# Mutating a minibinder against a plant RING protein

The target is a RING-type domain-containing protein from Pentapetalae.

Target sequence: MDEAFDLDLALTMPELEDSTSERNKSDLEAQSRAAAARLTVEKMPTTGGGGGECAVCVEGFGSGGGKQVHCGHVFHEHCIIEWLSIHNSCPLCRCSVPPHAS

Starting binder: SMAIERALRRLSLREFYRFLGRLQMTLLRIVARYGDREAERIAYELIPNSHELNEAEERGASEEEIGRRMDILRPIMVRGVETVMRVKREVAAQ

A model of the two together, with the target as the first chain:
């Protein structure tokens, strides 16, 4: 790169975008966690986004709105799925969001 | 590093938000795929602070408050970028 640090290049990581690769057990476990998170999020009510932004991606809600955690905080569906694949909590208040009860 | 920090300071507010969101999502994907503990810790530091910055902007907070909240985020963002770069190097070495 030239004299200025390239922030966009620094965050370029193609390995994260290759979701079709199942090269090892770790990838299968990640897919399993994502599937469980999707089931949990499926049961959350969808709410119109209003004027706020999703705290995970820092982008506004579109016409599709977001998913509302039982604590009241709202996130894009894909954002909260990503978060819950790692944690069982709200990204903002950390209240418990266990894997789906059913 | 100072180079990352200088690059972050050159961002407009809109560019700052866009990069912050990308950084947060990249860190989460790194955690999900590789289990990196530093990336996880940084995401936990970033998300509440980025939320506070966004709320301050929505309520029309002063330029001074906005700048102060961005100052809180920048060092965390530097560590975030360094962490992404470290993981990239480790993955490339596999």
């Amino acid at each position: 790169m030239d004299e200025a640090f390239d922030l966009d290049l620094a965050l370029t990581m193609p390995e994260l975008e290759d979701s079709t690769s199942e090269r090892n057990k770790s990838d299968l476990e990640a897919q399993s966690r994502a599937a469980a998170a999707r089931l949990t999020v499926e049961k959350m009510p969808t709410t119109g986004g209003g004027g706020g932004e999703c705290a995970v991606c820092v982008e506004g809600f579109g016409s599709g709105g977001g998913k509302q955690v039982h604590c009241g905080h709202v996130f894009h569906e894909h954002c909260i799925i990503e978060w819950l694949s790692i944690h069982n909590s709200c990204p903002l208040c950390r209240c418990s969001v266990p894997p789906h009860a059913s | 590093s100072m180079a990352i920090e200088r690059a972050l300071r050159r961002l407009s507010l809109r560019e700052f938000y866009r990069f912050l969101g990308r950084l947060q999502m990249t860190l989460l994907r790194i955690v999900a795929r590789y289990g990196d503990r530093e990336a996880e810790r940084i995401a936990y530091e970033l998300i509440p602070n980025s939320h506070e910055l966004n709320e301050a902007e929505e309520r029309g907070a002063s330029e001074e408050e906005i700048g102060r909240r961005m100052d809180i985020l920048r060092p965390i963002m530097v560590r975030g970028v360094e962490t992404v770069m470290r993981v990239k190097r480790e993955v490339a070495a596999q």

All structures and effects on binding here are computed, not measured, and reflect how a structure prediction model judges the interface.

## 1. G21Y

The first baseline is the starting binder, whose Gly21, in helix 2, lightly touches target Val56, Cys57 and Val58. With tyrosine there, predicted binding is far weaker, and the mutation is dropped. The model cannot place this mutant reliably, so its contacts are unknown. Glycine probably lets the helix approach the target loop too closely for a ring to fit.

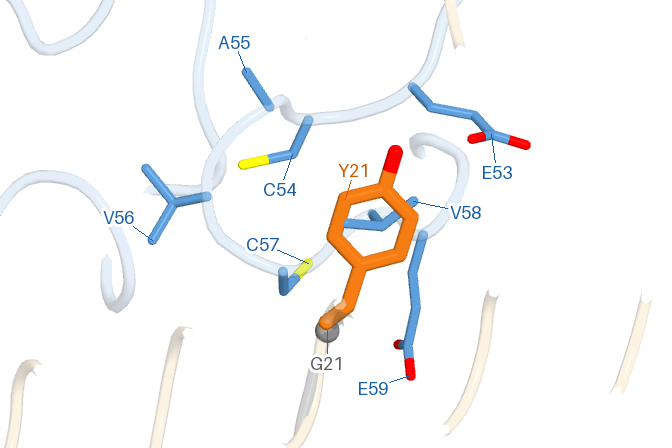
G21Y laid onto the baseline pose, with the old residue gray, the new one orange and target residues, including Val56, Cys57 and Val58, blue. Each close-up shows one of several predicted models, with close polar atoms joined by dashes; some don't hold up in repeat predictions, and the text doesn't count them.

## 2. Y44W

Binder Tyr44, in helix 3, lies against target Trp83, His87 and Arg94 and hydrogen-bonds to His87, Ser89 and, through its backbone, Arg94. The tryptophan mutant is predicted to bind better and becomes the baseline. Trp44 keeps all three packing partners but only the His87 hydrogen bond, while binder Met25 gains contact with target Cys79. The broader ring may cover this patch well enough to outweigh the lost bonds.

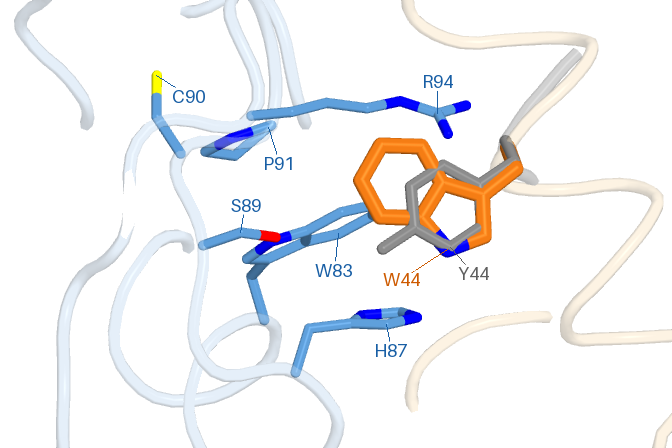
Y44W beside target Trp83, His87, Ser89 and Arg94.

## 3. T26V

Thr26, in the binder's helix 2, grazes target Leu11 and Leu16. Changing it to valine leaves predicted affinity about the same, so threonine stays. Valine has a similar shape and makes the same faint contacts, which suggests that the hydroxyl matters little.

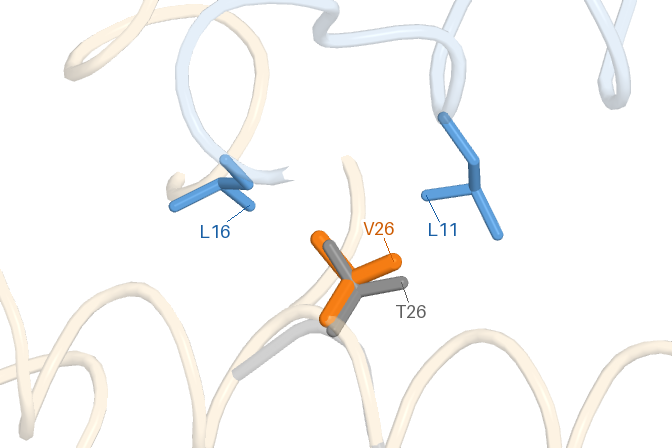
T26V near target Leu11 and Leu16.

## 4. Y34N

Binder Tyr34, late in helix 2, rests on target Met13. Predicted binding is weaker with asparagine, and the baseline stands. Asn34 only brushes target Leu16. Despite some new packing elsewhere, binder Arg29 leaves target Leu16, and binder Arg33 loses hydrogen bonds to the backbone of target Glu15 and Asp18. The aromatic ring may help hold this stretch of target in place.

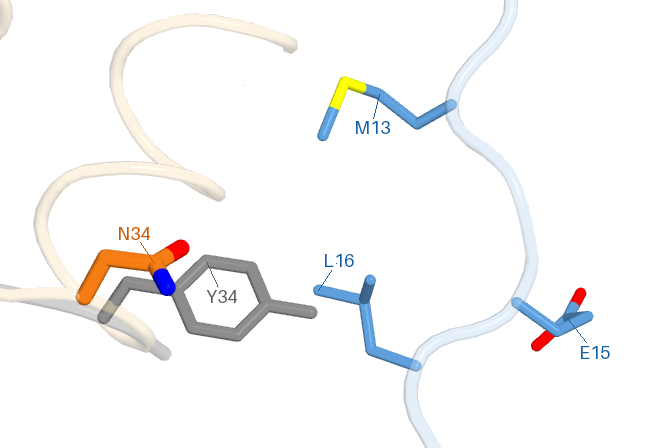
Y34N with target Met13, Glu15 and Leu16.

## 5. M25G

This mutation removes the side chain of binder Met25, which reaches from helix 2 to target Cys57, Cys79 and Glu82. Predicted affinity is much lower, so methionine is retained. Gly25 makes no lasting contact with the target. The likely cost is an empty space where a flexible, nonpolar chain used to fit, and glycine may also loosen the helix.

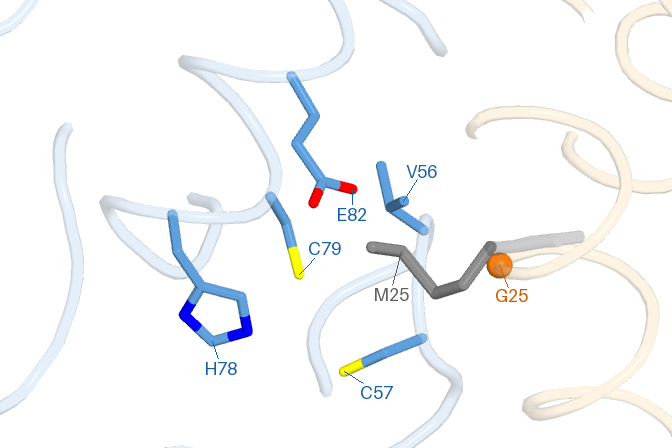
M25G facing target Cys57, Cys79 and Glu82.

## 6. I47W

In helix 3, binder Ile47 sits against target Ala55 and Trp83. With tryptophan in its place, the design is predicted to bind far worse and is set aside. Trp47 still meets Trp83 but trades Ala55 for Val56, and binder Trp44 loses its hydrogen bond to target His87. The ring seems too large for the space and may disturb its neighbor one turn away.

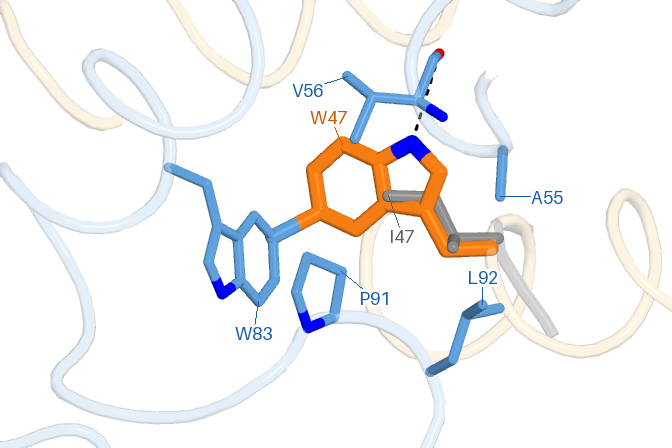
I47W among target Ala55, Val56, Trp83 and Pro91.

## 7. R10S

Binder Arg10, in helix 1, makes only glancing contact with target Ala4 and Phe5. Serine brings no real change in predicted binding and is not adopted. It has no stable target partner, and binder Met25 loses touch with target Cys79 at no evident cost. Position 10 appears to be peripheral.

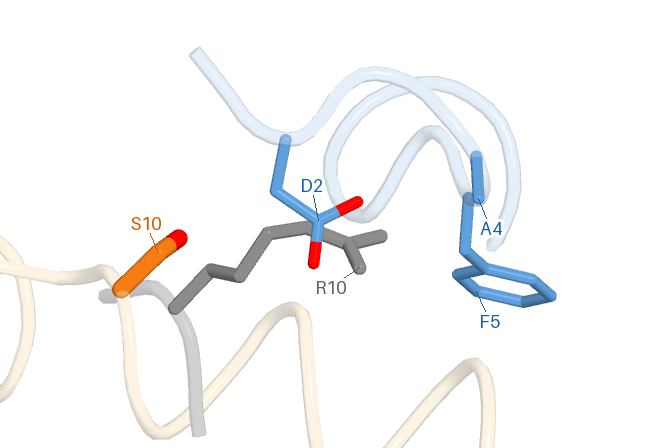
R10S near target Asp2, Ala4 and Phe5.

## 8. Y17K and E58R

Binder Tyr17, in helix 2, leans on target Val58, while binder Glu58, in helix 3, skims target Gly52 and Glu53. With lysine and arginine respectively, predicted affinity is higher, and both mutations enter the baseline.

Lys17 keeps the Val58 contact and adds a salt bridge to Glu53, whereas Arg58 stays at the fringe. Binder Leu20 now reaches target Val58, and binder Ser50 hydrogen-bonds to the backbone of target Ala55. Both mutations make the surface near the acidic Glu53 more positive, which plausibly helps even though binder Glu57 now lies close to it. Neither can be credited alone.

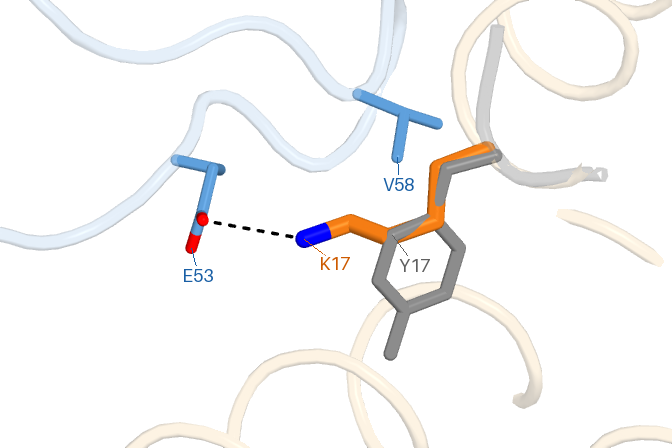
Y17K beside target Glu53 and Val58.

## 9. S50F and V84F

Phenylalanine replaces both binder Ser50, which bonds from helix 3 to the backbone of target Ala55, and binder Val84, which meets target Leu11 from helix 4. The mutant is predicted to bind much worse, and neither mutation is kept.

Phe50 contacts target Ala55 and Val58, and Phe84 spreads over target Ala10 through Met13, plus Leu16. The serine's hydrogen bond is gone, however, as are contacts from binder Arg6, Ile30 and Asn54 to target Asp2, Met13 and Glu53 respectively. Either ring may gain its contacts by pushing the target out of position.

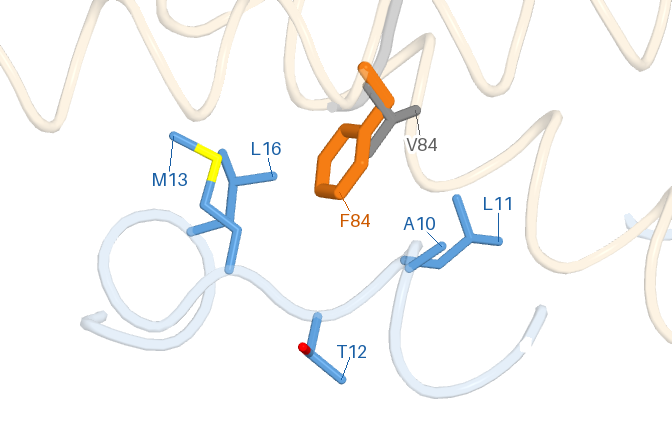
V84F with target Ala10, Leu11, Thr12, Met13 and Leu16.

## 10. E40D

Binder Glu40, in helix 3, both lies against target His87 and hydrogen-bonds to it. Shortening it to aspartate makes predicted binding stronger, and this mutant is the new baseline. Asp40 keeps the bond without the packing, and binder Arg6 loses its salt bridge to target Asp2. These contacts do not explain the gain, though a shorter side chain may give up less freedom when it bonds.

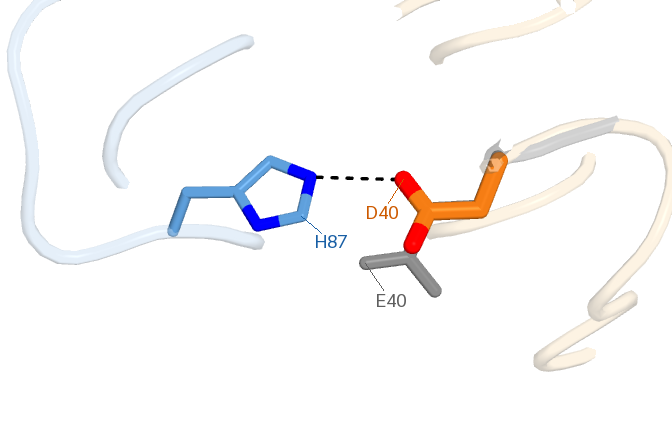
E40D next to target His87.

## 11. I4L and R18K

Binder Ile4, in helix 1, touches target Phe5, while binder Arg18, in helix 2, has no consistent partner. Predicted affinity is essentially unchanged with leucine and lysine, so the baseline holds. Leu4 still meets Phe5, and Lys18 just reaches target Glu59. Both mutations conserve the original chemistry, which probably explains the tolerance.

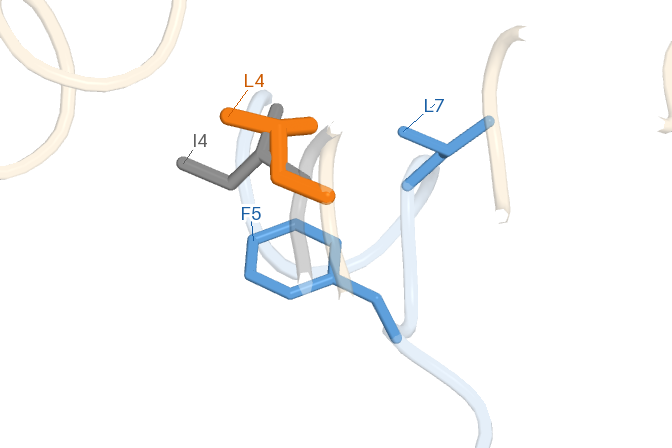
I4L beside target Phe5 and Leu7.

## 12. Q24W and I30V

Both mutations fall in the binder's helix 2, where Gln24 hydrogen-bonds to the backbone of target Ala55 and Val56, and Ile30 lies on target Met13 and Leu16. Predicted binding is far weaker, and the pair is discarded.

Trp24 presses against target Val56 and Trp83 without those bonds, and Val30 hardly reaches its former partners. Binder Met25 also loses target Val56 and Cys57. Covering backbone polar groups without bonding to them is a likely penalty, although the smaller Val30 may contribute.

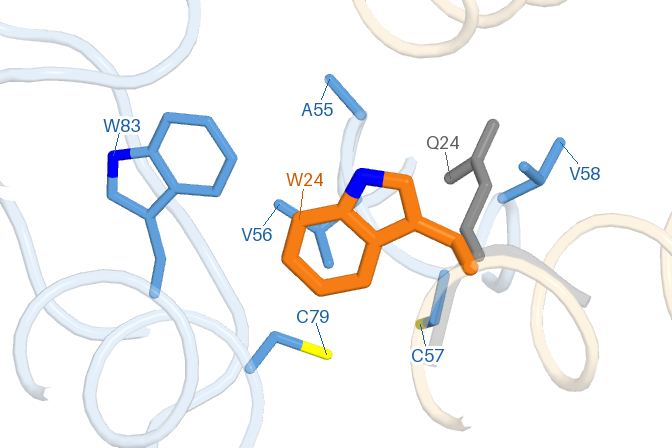
Q24W among target Ala55, Val56, Cys57 and Trp83.

## 13. G21I

Isoleucine now takes the place of binder Gly21, which skirts target Val56, Cys57 and Val58. The result is a much lower predicted affinity, so glycine remains. Ile21 packs against Cys57 and Val58, but binder Lys17 and Leu20 both lose Val58, and the salt bridge from Lys17 to target Glu53 breaks. As with tyrosine, bulk here seems to wedge the helix away from the loop.

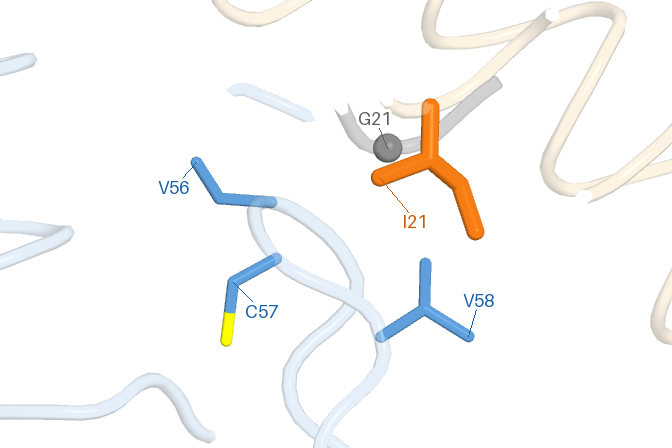
G21I facing target Val56, Cys57 and Val58.

## 14. I47T

Binder Ile47, in contact with target Ala55 and Trp83, becomes the smaller, more polar threonine. This mutant is predicted to bind far worse and is not carried forward. Thr47 keeps both partners and adds target Pro91, but binder Ser50 loses its bond to Ala55 and binder Met25 leaves target Val56. Together with I47W, this suggests a site that needs both moderate size and nonpolar character.

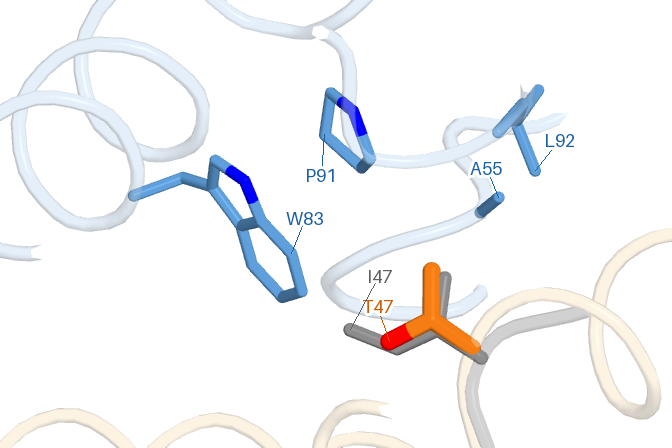
I47T with target Ala55, Trp83, Pro91 and Leu92.

## 15. F19H and Q24F

In the binder's helix 2, Phe19 nestles against target Leu7 and Leu11, and Gln24 bonds to the backbone of target Ala55 and Val56. With histidine and phenylalanine respectively, predicted affinity is lower, and the baseline is unchanged.

His19 holds only Leu7. Phe24 exchanges the hydrogen bonds for contact with target Val56 and Trp83, and binder Met25 again loses Val56 and Cys57. New hydrogen bonds from binder Arg22 to target Asp8 and Thr12 may soften the loss, which could stem from either mutation.

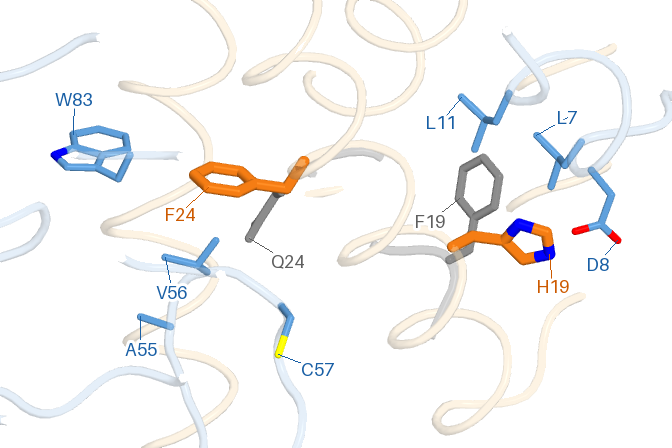
Q24F and F19H with target Leu7, Leu11, Ala55, Val56 and Trp83.

## 16. Q24Y

Here binder Gln24, the backbone partner of target Ala55 and Val56, changes alone, to tyrosine. Predicted binding is much weaker, so glutamine stays. Like the other rings, Tyr24 meets target Val56 and Trp83 while binder Met25 loses Val56 and Cys57. Binder Ile47 also comes off Trp83. This mutant isolates position 24, where an aromatic ring probably does harm both by removing hydrogen bonds and by crowding its neighbors.

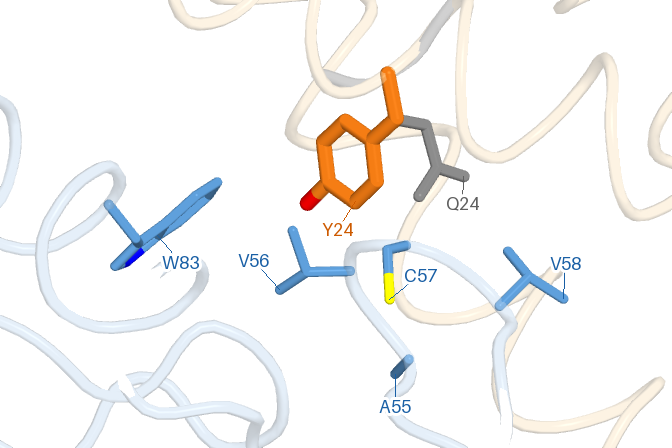
Q24Y beside target Ala55, Val56, Cys57 and Trp83.

## 17. L11I and R33K

Binder Leu11, in a loop, touches target Leu7. Binder Arg33, in helix 2, bonds to the backbone of target Glu15, lies on Leu16 and forms a salt bridge with Asp27. The double mutant is predicted to bind about as well as the baseline, which stays in place. Ile11 eases away from Leu7, and Lys33 keeps Glu15 and Leu16 but not Asp27. That salt bridge appears dispensable.

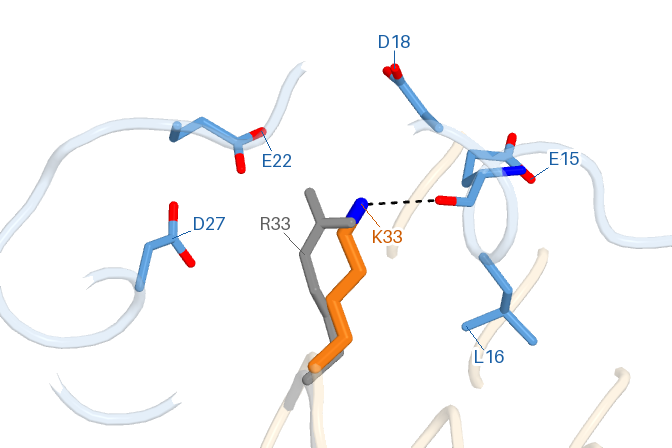
R33K near target Glu15, Leu16 and Asp27.

## 18. V91R

Binder Val91, in helix 4, rests against target Glu15. Predicted affinity holds roughly level with arginine, and valine is kept. Despite their opposite charges, Arg91 only grazes Glu15 and forms no salt bridge, while packing around target Met13 and Leu16 shifts. A charge at the rim may be just as well satisfied by water.

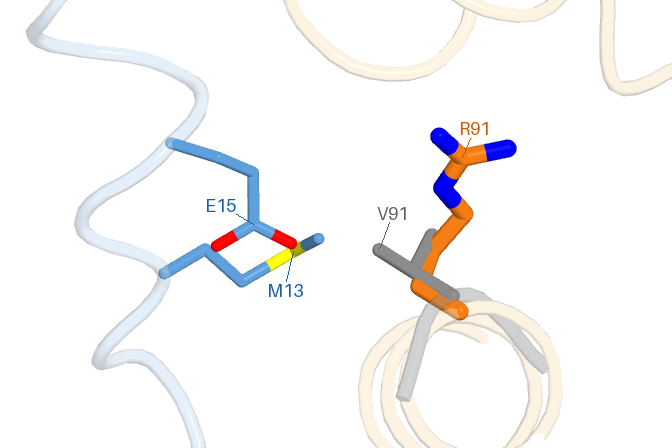
V91R near target Met13 and Glu15.

## 19. K17R and R29P

In helix 2, binder Lys17 pairs with target Glu53 and touches Val58, while binder Arg29 pairs with target Glu82 and touches Leu16. Arginine at 17 and proline at 29 leave predicted binding about the same, and neither is adopted.

Arg17 reproduces the lysine's contacts. Pro29 touches Glu82 without a salt bridge, and binder Leu28 gains contact with Glu82 as Met25 loses it. The Arg29 bridge may be inessential, but proline usually strains a helix, so its apparent tolerance deserves caution.

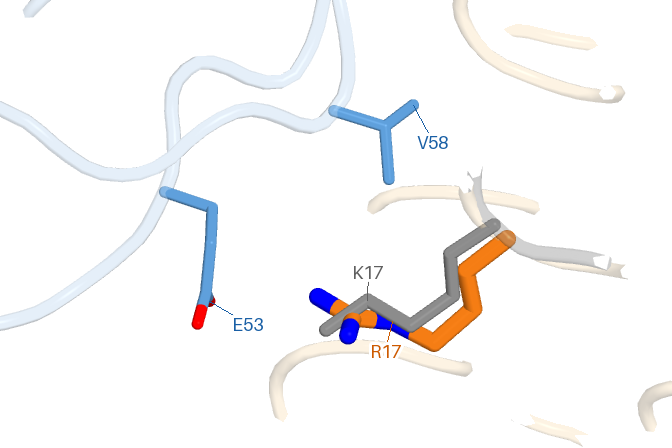
K17R beside target Glu53 and Val58.

## The final design

The best design of the series is mutant 10, which carries Y17K, E40D, Y44W and E58R. It is predicted to bind far better than the starting binder, and its interface is modelled with confidence.

Final sequence: SMAIERALRRLSLREFKRFLGRLQMTLLRIVARYGDREADRIAWELIPNSHELNEAERRGASEEEIGRRMDILRPIMVRGVETVMRVKREVAAQ

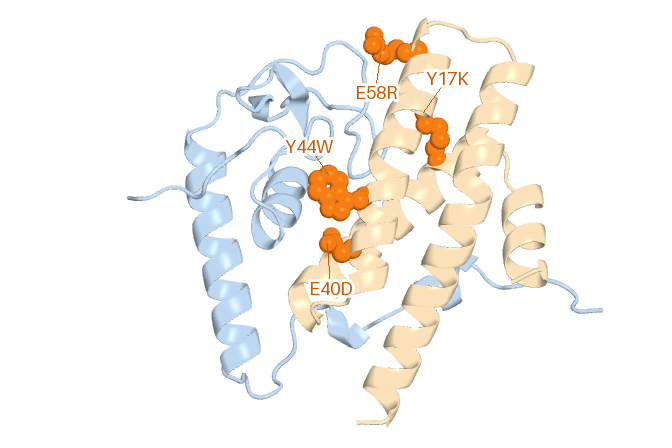
The final complex, with the target pale blue, the binder pale orange and the side chains that differ from the start as orange spheres.

## What this target wants from a binder

The predictions favor a close fit of binder helices 2 and 3 against the target's Ala55 to Val58 loop and its surface around Trp83 and His87. On the binder, that means glycine at 21 to leave room, glutamine at 24 to bond with the target backbone, methionine at 25 for packing, and a medium-sized nonpolar residue such as isoleucine at 47.

Around this core, they favor tryptophan at binder position 44 and aspartate at 40, both engaging target His87, and tyrosine at 34 against target Met13. Positive charge near target Glu53 is also favored, although the evidence comes from changing binder positions 17 and 58 together. Nonpolar binder residues such as Ile4, Phe19 and Val84 cover target Phe5, Leu7 and Leu11, but their individual importance is less certain.

The changes to avoid, by these predictions, are bulk at 21, aromatic rings at 24, loss of the side chain at 25, a much larger or more polar residue at 47, and phenylalanines at 50 and 84 together. Conservative mutations at the rim make little difference. In the core, a new contact tends to come with weaker predicted binding when it displaces the bonds and packing around it.